The starting design is a 64-residue minibinder that lays its strands against a mostly strand-built face of its target, a DOMON-like domain-containing protein from Sphingomonadaceae.

Starting design: HLTTEVSEDPNEISIFVFDEEGDLVGDILIRKVRRNGTDYVIIYIFRADEKGMFRLMKEIKIRL

Target: MTRLLCHPDTPCSADITISAEAVRNRRDGLYLRFIIDGAIDRIVLPPRGAPMRTDGLWQTTCCEAFLRPVGRPDYLELNFAPSTAWAAYRFDAYRAGMRTADVAPDMSRIGGIVQILVDLASLPDWHAHDWSLGLSAVIEEQDGAKSYWALRHPPGRPDFHHPDCFAMTLGAPPAP

Backbone model:
Amino acid sequence: MTRLLCHPDTPCSADITISAEAVRNRRDGLYLRFIIDGAIDRIVLPPRGAPMRTDGLWQTTCCEAFLRPVGRPDYLELNFAPSTAWAAYRFDAYRAGMRTADVAPDMSRIGGIVQILVDLASLPDWHAHDWSLGLSAVIEEQDGAKSYWALRHPPGRPDFHHPDCFAMTLGAPPAP
Amino acid sequence: HLTTEVSEDPNEISIFVFDEEGDLVGDILIRKVRRNGTDYVIIYIFRADEKGMFRLMKEIKIRL
């Protein structure tokens, strides 16, 4: 479990912490957990709803994961709202070739705990690679202010797509 | 098989459990939290269902 860092240019006035973790399950599975703790009544937490694909989740409180096979330019962006709404996009390179991804996560929520299972069976050419992973979150406060949290931030403005944000490596387990 | 992760946050520890085939089958999440000036340890026991999603089996709250 690792603390996400609030970007210094977007300070959060709510006294919260965000922790995240990832575990690779077989060669084609990814488990994620985000924990938002503290003064969570001071932030916008979308109410629980149906787990469905929804665009624009980053416009309010949203957990995110960016996944790239080591040595490749292509990556996934995954968005997970606390409501259990989700989105998945793939890119050919940094912010290029964006389109919806054929990846549908399963999600659950317990208070400030968001749990995600991602099935990557649809991307078989990724399975033999180690994975580079960025974990991040957008937090909207009740007054509409937004803060940007990540494992690591590049210099300058918040940019979760930046390669410096992919600060975790998950090794490919042995084949079954 | 038991695989453990050591958190960089001393207040939160996850213990992931894998079966003989290497499939993730469960998790124990241990949190130290402060509520109204009192410290608690909260233990969540999760099991993976048939599709691999974690379901909460038990929550144990211990006042320190």

The binder's F16, F18, L24 and F54 cover a patch around target V23 and Y31, while its Y44, F46 and L56 meet the region of target I110 and I113. Salt bridges join binder D9, D23, D27 and R31 to target R3, R26, R33 and D37, respectively. All structures and effects on binding described here come from computation, not experiment.

Each mutant is made from the best design so far, the incumbent, and compared with it. Substitutions are always in the binder.

Is E5->W harmful or helpful? Neither, by prediction. In the first strand, E5 only grazes target V23, and the much larger tryptophan finds no lasting partner. The starting design remains the incumbent.

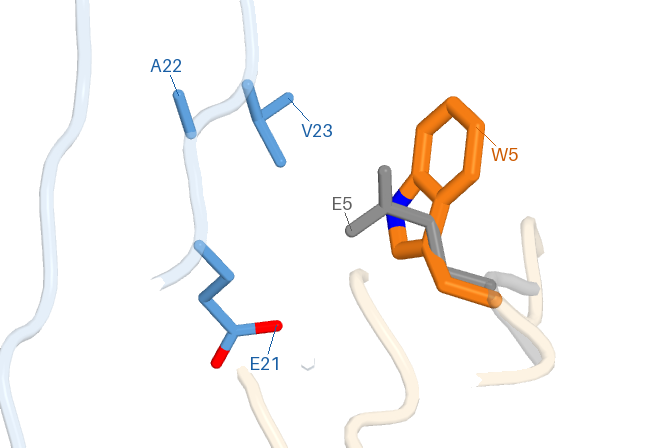
E5->W, with the old side chain in gray, the new one in orange, and target E21, A22 and V23 in blue. Each close-up shows one of several predicted models, with close polar atoms joined by dashes; only those that persist from model to model count as bonds in the text.

Suppose someone claims that L24->Q binds better than the incumbent. Agree or disagree? Disagree; it is predicted to bind worse. The loop leucine rests against target N25 and Y31, and its backbone hydrogen-bonds to N25. Glutamine loses that bond and only brushes the patch, which suggests that a nonpolar side chain helps seat this loop. L24 stays.

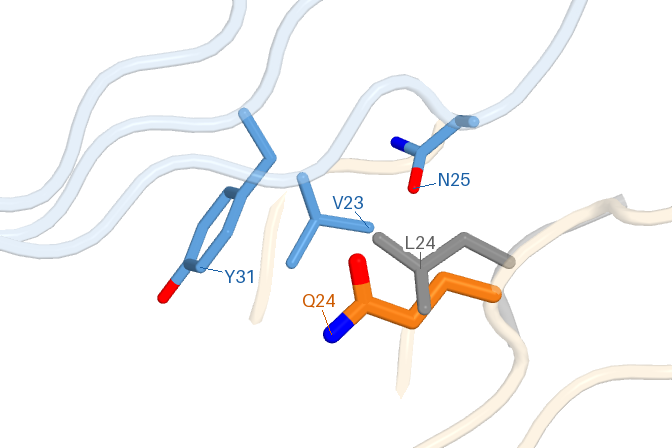
L24->Q beside target V23, N25 and Y31.

Does F16->Y/F18->Y/F46->Y make the binder less effective? Yes, predicted binding is weaker. Each ring gains a hydroxyl. Y16 keeps its packing and hydrogen-bonds to target E21, Y18 slips almost out of contact with target V23, and Y46 hydrogen-bonds to target Q115 but leaves target I110. Binder S14 also loses its bond to target E21. The new bonds may not repay the lost packing, though this mutant cannot single out one substitution. All three are dropped.

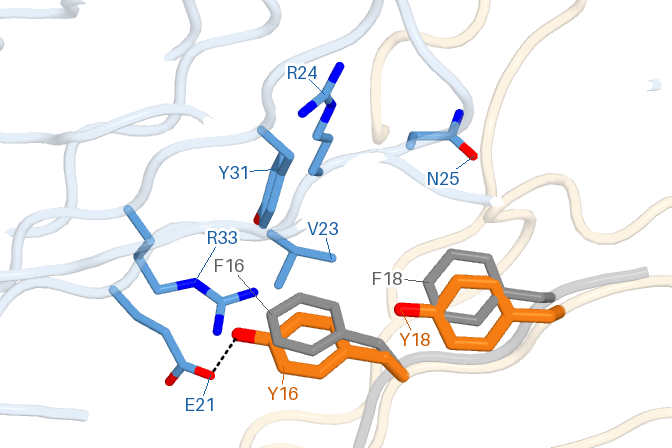
F16->Y/F18->Y among target E21, V23, N25, Y31 and R33.

Does Y44->W hurt or help? It hurts, according to the model. Either ring in the fourth strand lies against target I113, so the local contact does not explain the result. Farther off, binder L24 loses its hold on target N25, which meets binder F18 and G22 instead, and binder E12 loses its bond to target S19. The bulkier ring may shift how the binder sits. Y44 is retained.

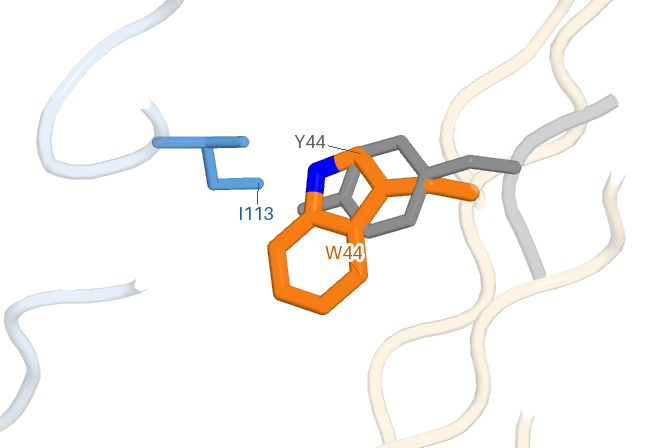
Y44->W next to target I113.

Would you agree that M53->L makes a better binder than the incumbent? Disagree; the two are computed to be about equal. From the fifth strand, methionine reaches target D106, M107 and L117. The shorter, branched leucine gives up L117 at no evident cost, and the incumbent stands.

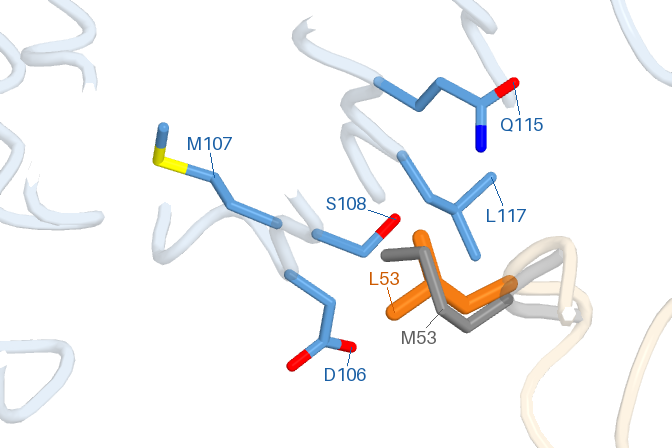
M53->L with target D106, M107, S108, Q115 and L117.

Does G52->R weaken the binder? No; it is expected to be about as effective. Glycine makes only glancing contact with target L117, and arginine settles on nothing, so its charge appears to go unused. The substitution is not carried forward.

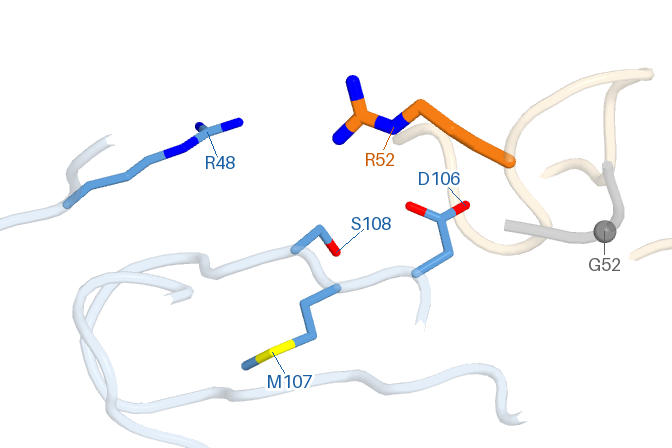
G52->R near target R48, D106, M107 and S108, with the old binder laid onto the new pose.

Is E50->D harmful or helpful? Neither, as modelled. This loop position has no persistent contact with the target in either form, and shortening the side chain preserves its charge. The starting design is still the incumbent.

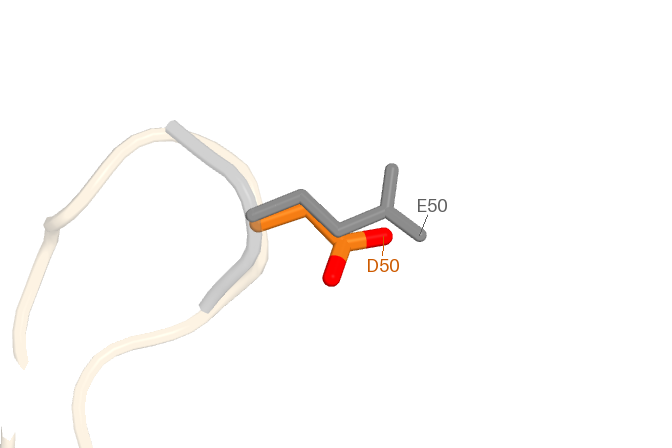
E50->D, with no target residue near enough to draw.

Take the claim that D9->L outdoes the incumbent. Agree or disagree? Agree; it is predicted to bind better. Aspartate in the first strand forms a salt bridge with target R3, whereas leucine nestles against target M1 and T2. Binder S7 also gains a hydrogen bond to target E21. An exposed salt bridge competes with water, so covering nonpolar surface at the target's N-terminus may be worth more. This mutant becomes the incumbent.

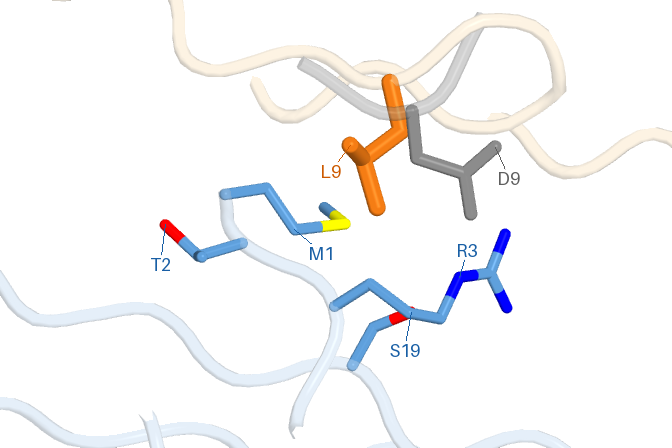
D9->L beside target M1, T2, R3 and S19.

Does F46->Y on its own render the binder less effective? Yes, less effective in the prediction. Phenylalanine in the fourth strand contacts both I110 and Q115 of the target. As in the triple tyrosine mutant, Y46 gains a hydrogen bond to Q115 and loses I110. With the substitution now isolated, the likely reading is that the nonpolar contact matters more than the added bond. F46 stays.

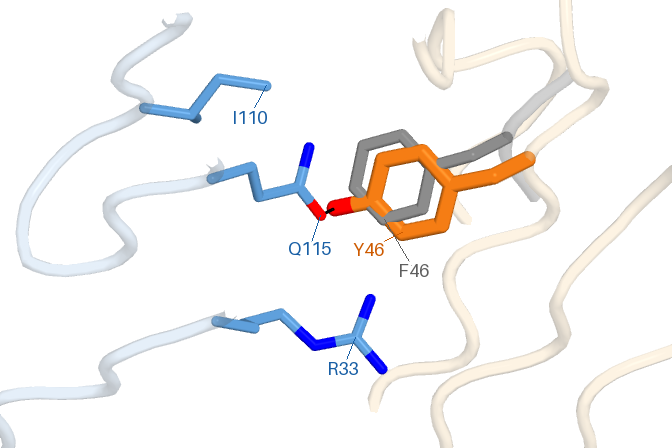
F46->Y with target R33, I110 and Q115.

Is F54->L a hindrance or a help? A help, the computation says. Leucine in the fifth strand keeps the contact that phenylalanine makes with target Y31. Its neighbour M53 gains packing against target Y31 and L117, although binder L24 no longer rests on target N25. A smaller side chain may let this strand settle more snugly. The new incumbent carries both L9 and L54.

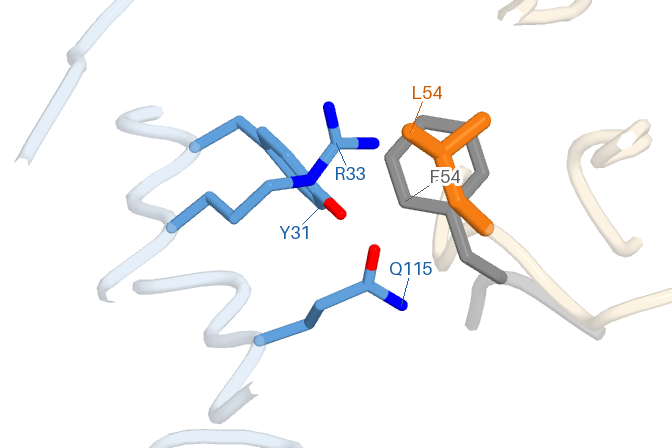
F54->L beside target Y31, R33 and Q115.

Suppose V6->I/F16->L/D27->S is said to beat the incumbent. Agree or disagree? Agree; modelled binding improves. Position 6 has no lasting target contact before or after. F16 spreads over target E21, V23, Y31 and R33, while L16 keeps only V23, and S27 replaces a salt bridge to target R33 with a hydrogen bond. Elsewhere, the backbone of binder P10 bonds to target R3, and binder E12 meets target I35. Smaller central side chains may let nearby parts fit better, but no single substitution can take the credit. All three enter the incumbent.

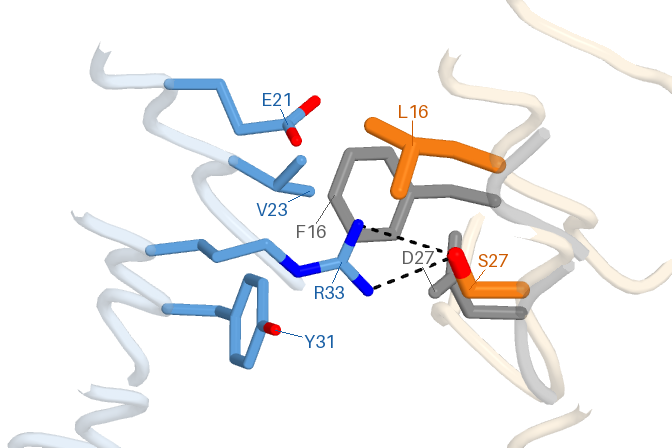
F16->L/D27->S among target E21, V23, Y31 and R33.

Does E12->M make the binder less effective? No; it is predicted to do about as well. Glutamate in the second strand hydrogen-bonds to target S19 and touches I35, but lies near the like charge of target D37. Methionine removes both the repulsion and the bond, and lies against target M1 and I35. Gains and losses plausibly cancel, and E12 remains.

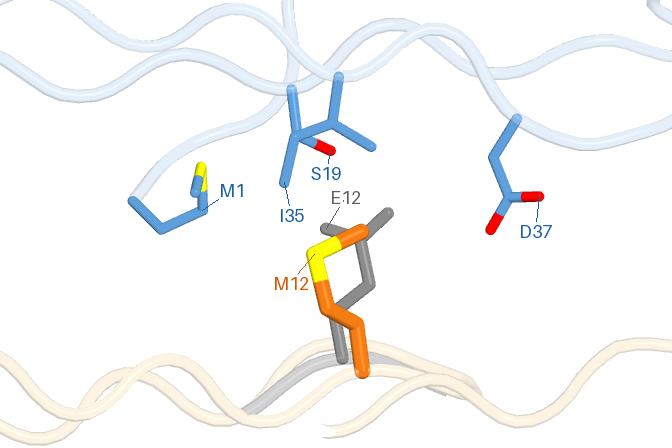
E12->M with target M1, S19, I35 and D37.

Is E12->Q/V33->E/R55->K harmful or helpful? Neither, by the computed comparison. Q12 keeps the bond to target S19 without the negative charge, but loses target I35. V33 only skims target D37, and E33 has no regular partner. K55 gives up arginine's salt bridge to target D106. The effects could be small or could offset one another, and none of the three is kept.

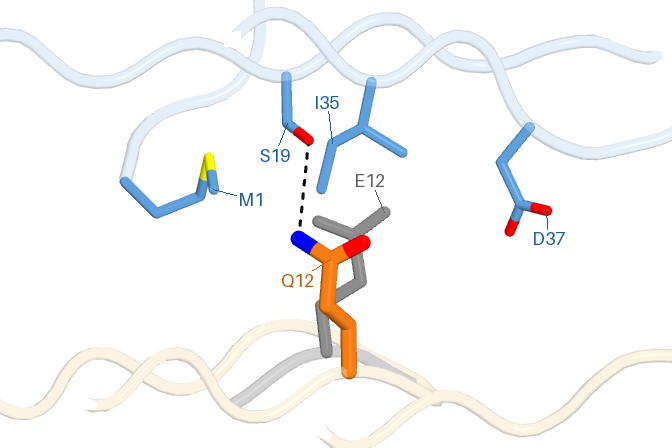
E12->Q with target M1, S19, I35 and D37.

Would you agree that K32->N improves on the incumbent? Disagree; expected binding is much the same. Both side chains sit at the fringe of the interface, hardly reaching target D37, so lysine has no salt bridge to the target to lose. The incumbent is unchanged.

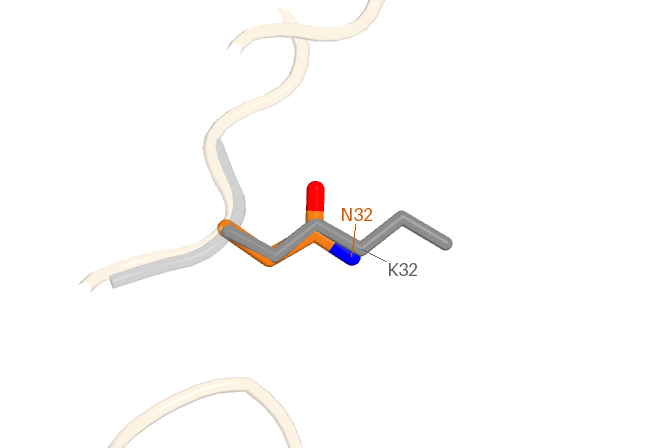
K32->N, with no target residue within drawing range.

Does R31->K render the binder less effective? No; it is about equally effective in the model. Lysine in the third strand preserves the salt bridge to target D37, while the packing moves from target I113 to I35 and D37. Binder L29 picks up the I113 contact. Either positive side chain seems to serve, and R31 stays.

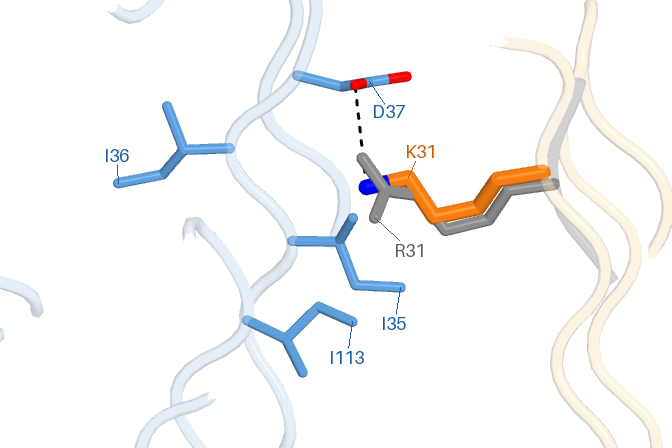
R31->K beside target I35, I36, D37 and I113.

Does M53->F hurt or help? Neither, by prediction. Phenylalanine covers the same target stretches as methionine, D106 to S108 and Q115 to L117, while the salt bridge to target D106 passes from binder R55 to K51. Together with the earlier leucine mutant, this suggests a site that accepts several hydrophobic shapes. M53 is retained.

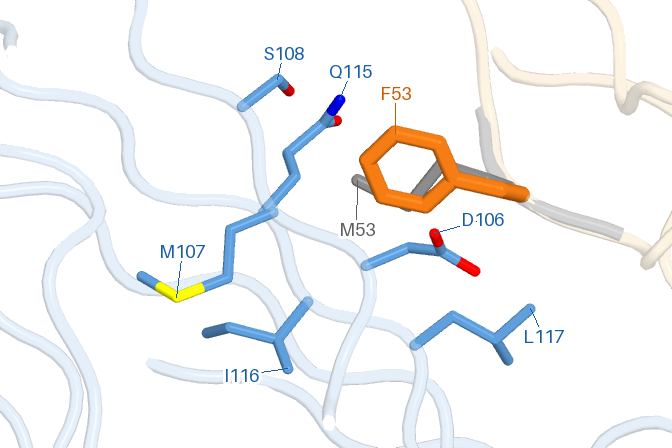
M53->F with target D106, M107, S108, Q115, I116 and L117.

The best design overall is therefore V6->I/D9->L/F16->L/D27->S/F54->L. It is predicted to bind far better than the start, and its interface is modelled with confidence.

Final design: HLTTEISELPNEISILVFDEEGDLVGSILIRKVRRNGTDYVIIYIFRADEKGMLRLMKEIKIRL

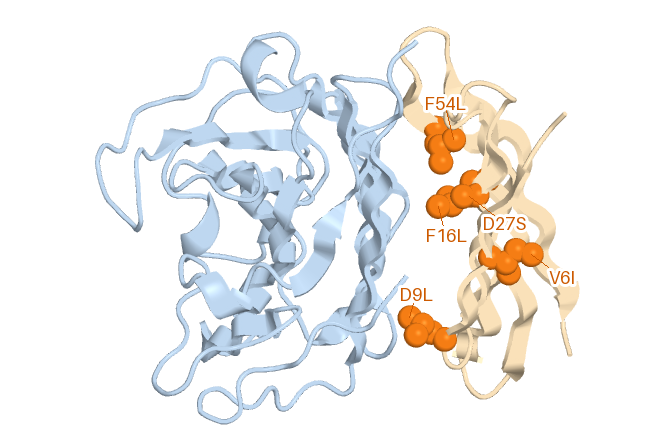
The whole final complex, with the target in pale blue, the binder in pale orange and the side chains that differ from the start as orange spheres.

Against this target, the predictions favor nonpolar side chains of a fitting size. Leucine suits binder position 9, against target M1 to R3, and positions 24 and 54, against target Y31. Binder L16 and F18 cover target V23 and S27 bonds to target R33, though L16 and S27 are supported only as a set with I6. Binder Y44 lies against target I113, and binder F46 and L56 against target I110. Position 53 makes broad contact and tolerates methionine, leucine or phenylalanine.

Around this packing, the favored design has a positive side chain at position 31 facing target D37, and hydrogen bonds from binder S7, E12 and S14 to target M1, S19 and E21, although E12 appears replaceable. The predictions argue against glutamine at binder position 24, tryptophan at 44 and tyrosine at 46, even though that tyrosine adds a hydrogen bond. They show no gain from the substitutions tried at 5, 32, 50 and 52, where the binder scarcely reaches the target.